# Shaping a nanobody interface against a VapC family toxin

The surface covered by this nanobody is a largely helical patch on a VapC family toxin from an alphaproteobacterial type II toxin-antitoxin system. Aromatic and aliphatic side chains share the patch with arginines, glutamates and short stretches of loop.

Target sequence: MSIAVLDSSAFLALVYGETGGEIVAERCRNGLMSTVNYSEVLTKQVERSQLGGAVTRYAKFLEIAIVDFDRELAEATAQLRRITRDRGLSFGDRACLALAIREKGYVLTADQAWKGLDVGCDIEMIR

Starting nanobody (VHH) sequence: QVQLVESGGGLVQPGRSLRLSCAASGYILSNSLTAWYRQAPGKQRELVASILGNIYTRYADSVKGRFTISRDNGKNTVYLQMNSLKPEDTAVYYCNVPPYDYWGQGTQVTVSS

In silico complex, binder last:
């Protein structure tokens, strides 16, 4: 069974009740998130001045592993630039993708830029 | 504006049951992490149970096997079924939704002979 790897848009959809968050809830138990994407999601929490720790509580409840962005992932992330540039995937998007490829998982995303991307793992659009 | 309203508390004898309700308005609970906490006099507030979706639940060890959290999405309500109540379950029970840290005002449960 393939492991779900969450990009920031998917996790935010879950935490803040956005369209597609219900799909994330069904898929993401025991899933993975890169520390890069975790930082992006925490940044949104900071920007919204939220003190309740929702990001941490959801991650803990669902047993989502926050995986350190190591040298191997940094190199893989850089290599993905060539095949993702035309779609405008950010550094964080490529970090998510690198993790999913390494772990033989698939990506959950809300970002339409990912649709139809042929990059070495499956991608599920949540909306 | 968001409101969470707890109800169903009361005074009961040990061994009996109560069902607490947390009804939400201005916020949709169906895919939110919703939790019950309790606070006894002189003690810190503690997590009792939490639910995400209709199938992911977690419980404090002290209540496992006795309490069941559930939701009715049609009524936008989360429930806590409390069976085999003990005096140590005496507390004010609060429901909580983590985004924006919404809390209800609480409902008192008292278990005594």
């Amino acid at each position: 069974m393939s492991i779900a790897v969450l990009d920031s848009s998917a996790f935010l959809a879950l935490v803040y009740g956005e369209t597609g968050g219900e799909i994330v809830a069904e898929r993401c138990r025991n899933g993975l998130m890169s520390t890069v994407n975790y930082s992006e999601v925490l940044t949104k929490q900071v920007e919204r001045s939220q003190l309740g720790g929702a990001v941490t509580r959801y991650a803990k409840f669902l047993e989502i592993a926050i995986v350190d962005f190591d040298r191997e992932l940094a190199e893989a992330t850089a290599q993905l630039r060539r095949i993702t540039r035309d779609r405008g995937l950010s550094f964080g998007d490529r970090a998510c993708l690198a993790l999913a490829i390494r772990e033989k998982g698939y990506v959950l995303t809300a970002d339409q830029a990912w649709k139809g991307l042929d990059v070495g793992c499956d991608i599920e659009m949540i909306r | 504006q968001v409101q969470l309203v707890e109800s169903g508390g009361g005074l009961v004898q040990p061994g009996r049951s109560l069902r607490l309700s947390c009804a939400a308005s201005g916020y949709i609970l169906s895919n939110s992490l919703t939790a019950w906490y309790r606070q006894a006099p002189g003690k810190q507030r503690e997590l009792v149970a939490s639910i995400l979706g209709n199938i992911y639940t977690r419980y404090a060890d002290s209540v496992k096997g006795r309490f069941t959290i559930s939701r009715d999405n049609g009524k936008n309500t989360v429930y806590l079924q409390m069976n085999s109540l003990k005096p140590e379950d005496t507390a004010v029970y609060y429901c909580n939704v983590p985004p924006y840290d919404y809390w209800g005002q609480g409902t008192q449960v008292t278990v005594s002979s």

Nothing here has been measured in an assay: all structures and effects on binding are computed predictions. Residues are numbered sequentially along each chain, without an antibody numbering scheme.

Initially, binder Leu33 in CDR1 and Leu52 in CDR2 lie against target Tyr58 and Phe61, while CDR3 reaches target Val15, Tyr16 and Arg57. Each variant is built on and compared with the reference, meaning the best design so far. Its mutations are carried forward only if it becomes the new reference.

## Tyr56Phe

Tyr56Phe appears inconsequential for predicted binding. Removing the hydroxyl from this CDR2 residue costs a hydrogen bond to the backbone of target Glu26, but the ring still meets target Arg29, Phe61 and Leu62 and adds Ala25. The hydrogen bond therefore seems dispensable. The reference keeps tyrosine.

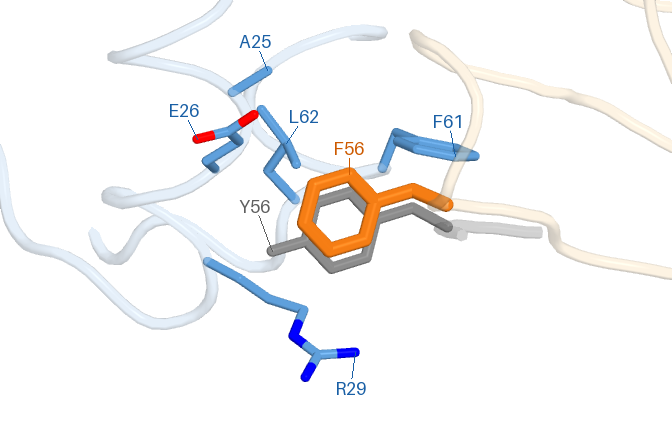
Tyr56Phe, with the old side chain in gray, the new one in orange, and target Ala25, Glu26, Arg29, Phe61 and Leu62 in blue. Here and below, any dashes link polar atoms that lie close in one sampled model; only those that persist from model to model count as bonds in the text.

## Asp101Ser

Asp101Ser appears to impair predicted binding to the target. In CDR3, Asp101 rests against target Gly52, whereas the serine variant cannot be placed reliably. That modest contact hardly explains the loss, although the negative charge may matter.

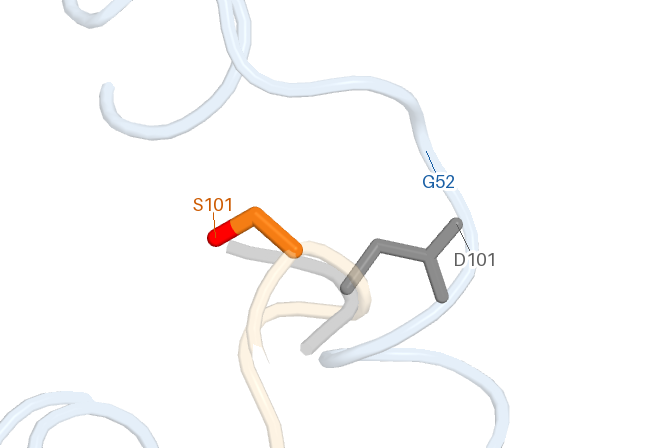
Asp101Ser beside target Gly52.

## Leu33Arg + Leu52Asn

What Leu33Arg + Leu52Asn does, basically, is reduce predicted binding sharply. Both leucines cover target Tyr58 and Phe61, and no dependable binding geometry survives their replacement. Polar groups probably suit these rings poorly, and the new arginine could also repel target Arg57.

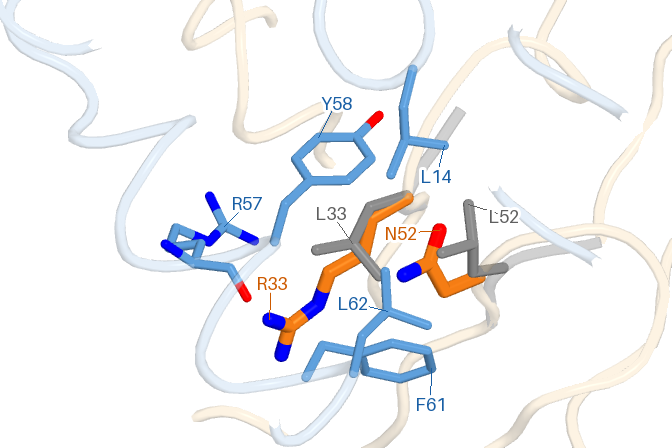
Leu33Arg + Leu52Asn superimposed on the reference pose, near target Leu14, Arg57, Tyr58, Phe61 and Leu62.

## Leu33Ile + Ile51Pro + Asn96His

In the modelled complex, Leu33Ile + Ile51Pro + Asn96His is a strongly affinity-reducing change, leaving the binder's position uncertain. It alters both the aromatic packing of Leu33 and the hydrogen bond from CDR3 Asn96 to target Arg57. Binder Ile51 only grazes target Phe61, but proline could distort the CDR2 backbone. These effects cannot be separated.

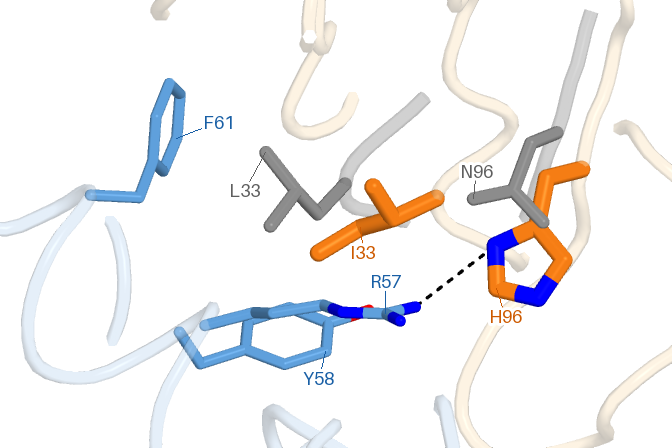
Leu33Ile and Asn96His with target Arg57, Tyr58 and Phe61.

## Arg58Leu + Asp101Asn

Arg58Leu + Asp101Asn appears highly detrimental to predicted binding. In CDR2, Arg58 forms a salt bridge with target Glu63 and a hydrogen bond to the backbone of target Phe61. A leucine side chain can make neither. With the charge at binder position 101 also removed, no convincing complex emerges.

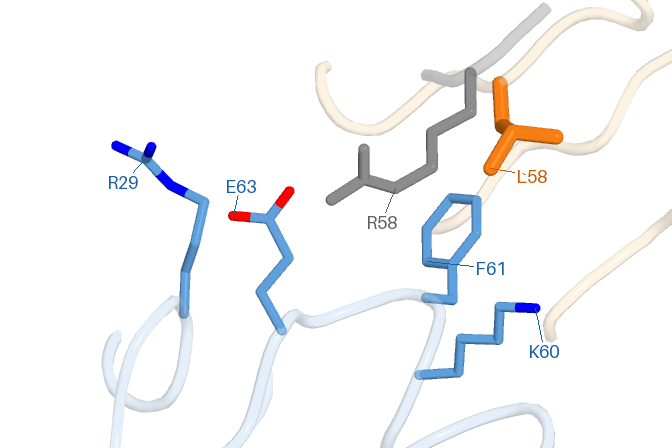
Arg58Leu with target Arg29, Lys60, Phe61 and Glu63.

## Leu52Phe + Tyr56Lys + Tyr100Leu

Leu52Phe + Tyr56Lys + Tyr100Leu appears to impair modelled binding severely. The new contacts are unresolved, but the old ones suggest possible causes. Phenylalanine may crowd the space beside target Leu14 and Phe61, lysine brings positive charge near target Arg29, and CDR3 loses a ring that lay against target Tyr16 and Gln50.

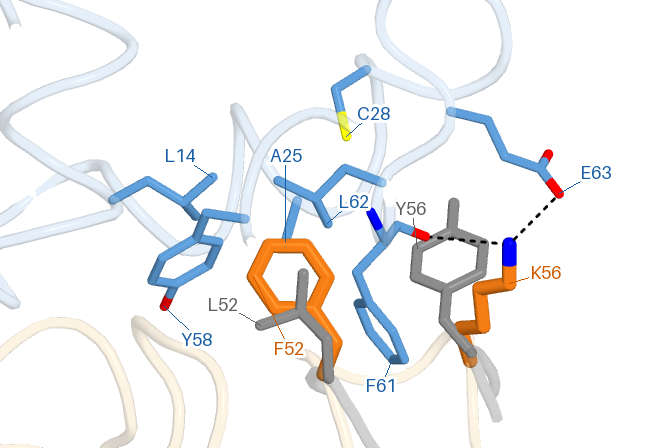
Leu52Phe and Tyr56Lys with target residues including Leu14, Tyr58, Phe61 and Leu62.

## Leu33Gly

Leu33Gly, put simply, greatly reduces predicted binding. Glycine deletes the side chain that contacts target Arg57, Tyr58 and Phe61, and the binder no longer has a well-defined placement. Since glycine could still offer the backbone hydrogen bond to target Tyr58, lost packing or added loop flexibility is the likelier cause.

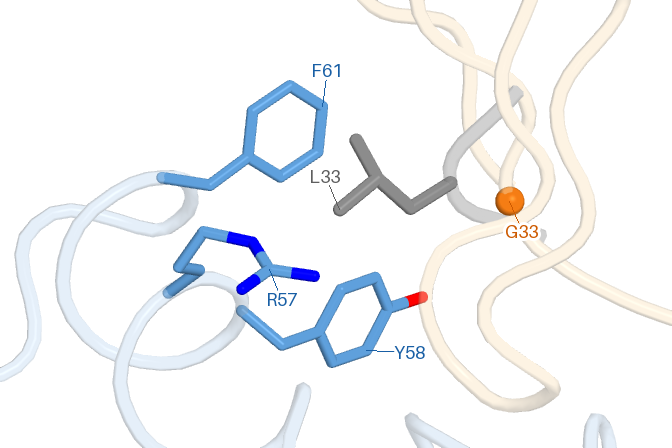
Leu33Gly with target Arg57, Tyr58 and Phe61.

## Ser32Leu + Leu33Tyr + Leu52Trp

For the computed complex, Ser32Leu + Leu33Tyr + Leu52Trp is a strongly affinity-reducing change, with no trustworthy docking arrangement. Binder Ser32 only brushes target Tyr58, but both leucines already fit against that ring and target Phe61. Large aromatic replacements may overfill the space.

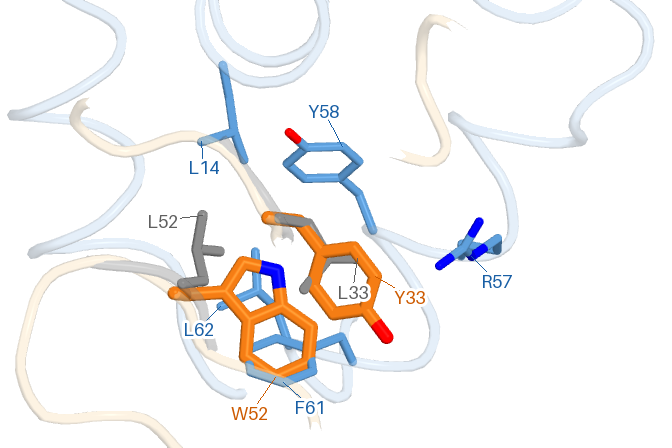
Leu33Tyr and Leu52Trp overlaid on the reference pose, with target Leu14, Arg57, Tyr58, Phe61 and Leu62.

## Ser50Phe + Pro98Trp

Ser50Phe + Pro98Trp appears detrimental to predicted binding. In CDR2, Phe50 keeps serine's contact with target Phe61 and adds Leu62. In CDR3, Trp98 retains target Ala54, leaves Arg57, and reaches Val15, Gln45, Val55 and Tyr58.

However, the binder shifts. Despite further gains elsewhere, its Leu33 loses contact with target Arg57 and Phe61, along with the hydrogen bond to target Tyr58. The added packing seems not to repay that displacement.

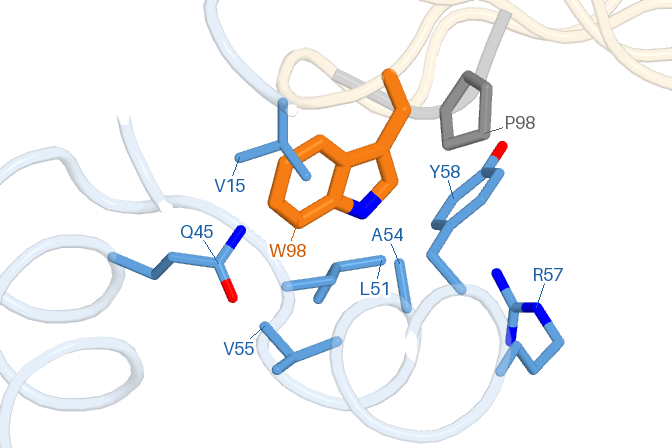
Pro98Trp among target residues including Val15, Gln45, Ala54, Arg57 and Tyr58.

## Asn31Trp

Asn31Trp appears to have essentially no effect on predicted binding. This CDR1 asparagine contacts target Glu22, whereas tryptophan only skims target Leu14, Gly17 and Tyr58, apparently burying little of its ring. Binder Tyr56 also loses its hydrogen bond to target Glu26. The starting design remains the reference.

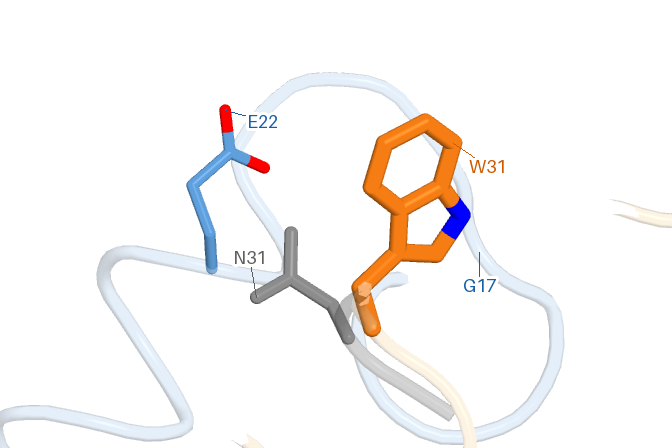
Asn31Trp with target Gly17 and Glu22.

## Leu52Asp + Asp101Leu

The basic effect of Leu52Asp + Asp101Leu is a steep fall in predicted binding, without a credible bound orientation. Aspartate would sit among target Leu14, Tyr58, Phe61 and Leu62, where burying a charge is probably costly. Replacing binder Asp101, beside target Gly52, may add to the loss.

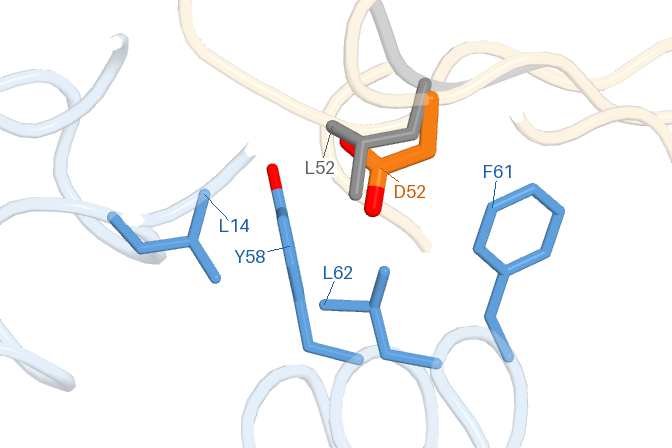
Leu52Asp placed on the reference pose, with target Leu14, Tyr58, Phe61 and Leu62.

## Asn31Gly + Ile51Arg + Arg58His + Pro98Tyr

Asn31Gly + Ile51Arg + Arg58His + Pro98Tyr is predicted to be a strongly affinity-reducing change. All three CDRs are altered, and the interface becomes indeterminate. Histidine is unlikely to preserve the salt bridge to target Glu63, and tyrosine may crowd target Ala54 and Arg57, but no single mutation can be blamed.

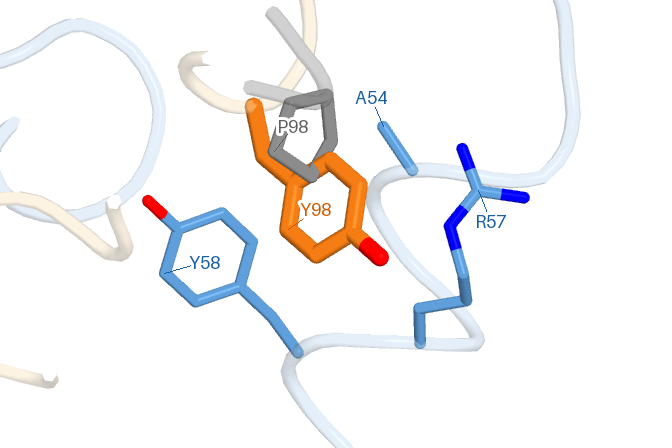
Pro98Tyr with target Ala54, Arg57 and Tyr58.

## Gly53Tyr

Gly53Tyr appears beneficial to predicted binding. This CDR2 glycine has no persistent target contact, whereas tyrosine lies along target Gly21, Glu22 and Ala25 and hydrogen-bonds to the Glu22 backbone. The small glycine and alanine probably let the ring approach the helix closely.

The gain seems to outweigh losing the bond from binder Tyr56 to target Glu26 and the contact of binder Pro99 with target Tyr58. This variant becomes the reference.

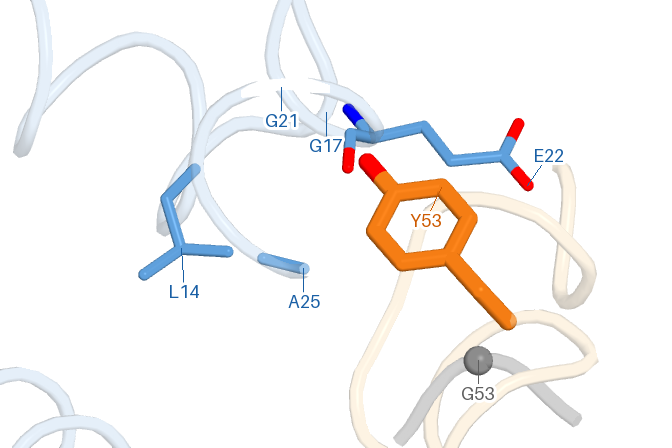
Gly53Tyr with target Leu14, Gly17, Gly21, Glu22 and Ala25.

## Tyr53Arg + Asn96Thr + Asp101Ile

Tyr53Arg + Asn96Thr + Asp101Ile appears to impair computed binding greatly, and its contacts cannot be assigned. It removes the newly acquired ring, the asparagine that bonds to target Arg57, and a negative charge near that arginine. Any of these losses could contribute, and the reference stands.

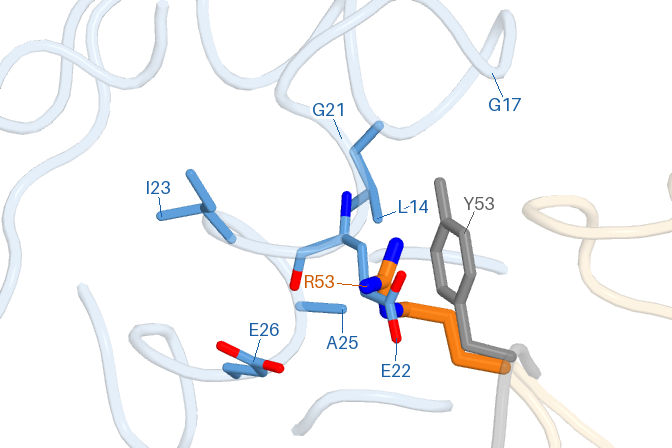
Tyr53Arg superimposed on the reference pose, with target residues including Gly21, Glu22, Ala25 and Glu26.

## Asn31Arg + Pro98Val

What Asn31Arg + Pro98Val does is boost predicted binding. In the current reference, binder Asn31 touches target Gly17. Arginine keeps that contact and adds a hydrogen bond to the glycine's backbone. Binder Val98 covers target Ala54, Arg57 and Tyr58, as proline does. Arginine's reach or a less constrained CDR3 could be responsible, and both mutations enter the reference.

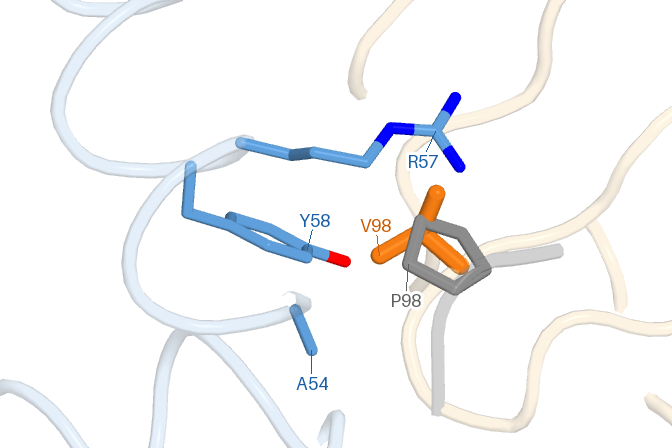
Pro98Val with target Ala54, Arg57 and Tyr58.

## Pro99Leu

For the modelled complex, Pro99Leu is an affinity-neutral change. The CDR3 proline contacts target Tyr16, and leucine extends this to Val15. The extra nonpolar contact seems to add little by itself, so the reference is unchanged.

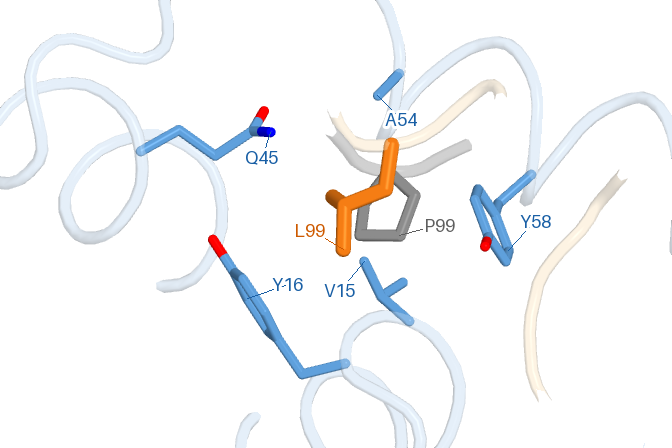
Pro99Leu with target Val15, Tyr16, Gln45, Ala54 and Tyr58.

## Tyr56Leu + Arg58Lys + Pro99Leu

Tyr56Leu + Arg58Lys + Pro99Leu appears beneficial to predicted binding. Binder Leu56 stays against target Ala25 and Phe61, giving up Arg29, Leu62 and a hydrogen bond to the Ala25 backbone. Binder Lys58 preserves the bonds to target Glu63 and the Phe61 backbone, without arginine's close approach to target Arg29. Binder Leu99 again meets target Val15 and Tyr16.

Because Pro99Leu alone is neutral, the CDR2 pair probably contributes, perhaps by easing charge repulsion. All three mutations join the reference.

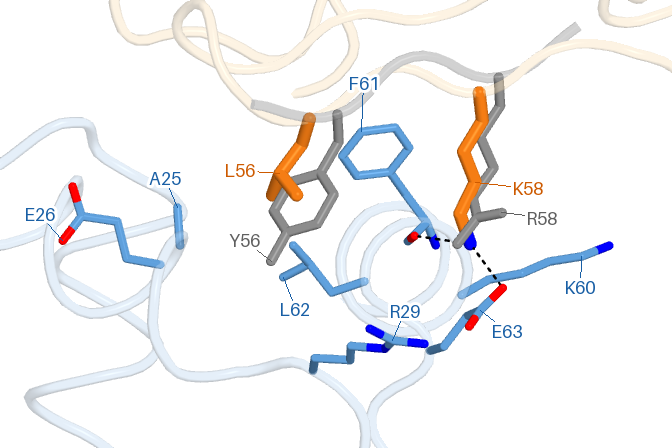
Tyr56Leu and Arg58Lys with target residues including Ala25, Arg29, Phe61 and Glu63.

## Ser32Asp + Thr34Ile + Asn54Thr + Ile55Gly

Ser32Asp + Thr34Ile + Asn54Thr + Ile55Gly appears to improve predicted binding. In CDR1, position 32 still only grazes target Tyr58, and position 34 still has no stable contact. In CDR2, Thr54 gains target Glu22, while Gly55 gives up isoleucine's contacts with target Ala25 and Glu26.

The benefit may be indirect. Binder Arg31 gains a salt bridge to target Glu22 and a hydrogen bond to the Glu18 backbone, and the backbone of binder Val98 bonds to target Arg57. Some contacts disappear, including the bond from binder framework Tyr37 to that arginine. This variant becomes the reference.

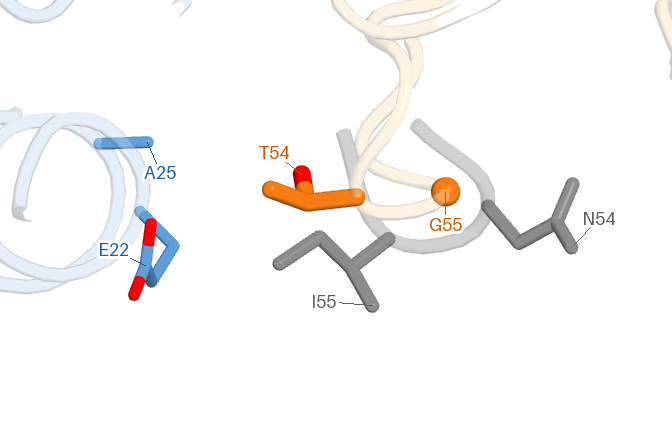
Asn54Thr and Ile55Gly near target Glu22 and Ala25, with the previous binder laid onto the new pose.

## Ser50Gly + Leu52Ile + Tyr53Gly

In essence, Ser50Gly + Leu52Ile + Tyr53Gly reduces predicted binding sharply. Binder Gly50 scarcely reaches target Phe61, Ile52 loses target Leu14, and Gly53 loses the hydrogen bond to target Glu22. Binder Arg31 also releases target Glu18 and Glu22. Despite a few new contacts elsewhere, trimming CDR2 seems to loosen the interface, and the variant is set aside.

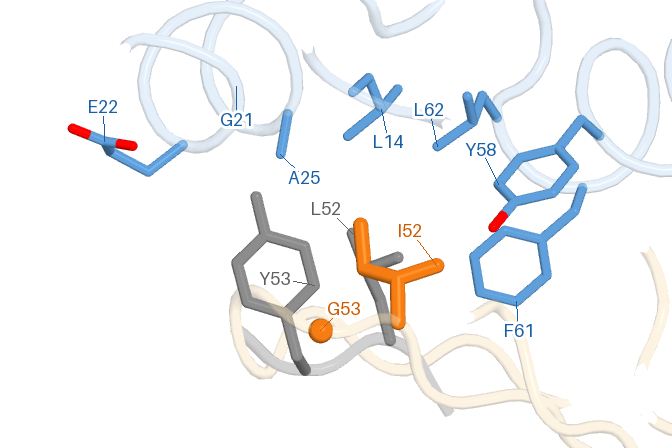
Leu52Ile and Tyr53Gly with target residues including Leu14, Glu22, Ala25 and Phe61.

## The resulting design

The best design overall carries Asn31Arg + Ser32Asp + Thr34Ile + Gly53Tyr + Asn54Thr + Ile55Gly + Tyr56Leu + Arg58Lys + Pro98Val + Pro99Leu. Its predicted binding is far better than that of the starting nanobody, and its interface is modelled with confidence.

Final sequence: QVQLVESGGGLVQPGRSLRLSCAASGYILSRDLIAWYRQAPGKQRELVASILYTGLTKYADSVKGRFTISRDNGKNTVYLQMNSLKPEDTAVYYCNVVLYDYWGQGTQVTVSS

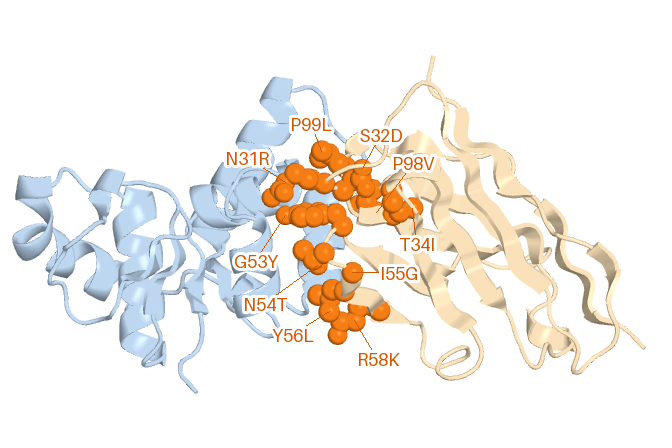
The whole final complex, with the target in pale blue, the binder in pale orange, and side chains that differ from the start as orange spheres.

## What the target wants from a binder

The predictions favor medium-sized aliphatic side chains over target Tyr58 and Phe61: leucine at binder positions 33 and 52, supported by Leu56 and Val98. The evidence is most direct at position 33, since position 52 changes only in combinations. Tyrosine at binder position 53, beside target Glu22, is the only gain isolated by a single mutation.

Around this core, the favored design pairs charges: binder Arg31 with target Glu22, binder Lys58 with target Glu63, and binder Asp101 with target Arg57, which also bonds to binder Asn96. Binder position 99 accepts either proline or leucine, and position 56 does not need a hydroxyl.

The predictions disfavor glycine at binder position 33 and serine at 101. They also disfavor combinations that put charged, polar or bulky aromatic residues at 33 and 52, place large rings at 98, or strip side chains from CDR2. New contacts appear most useful when they extend the interface while leaving the central leucines in place.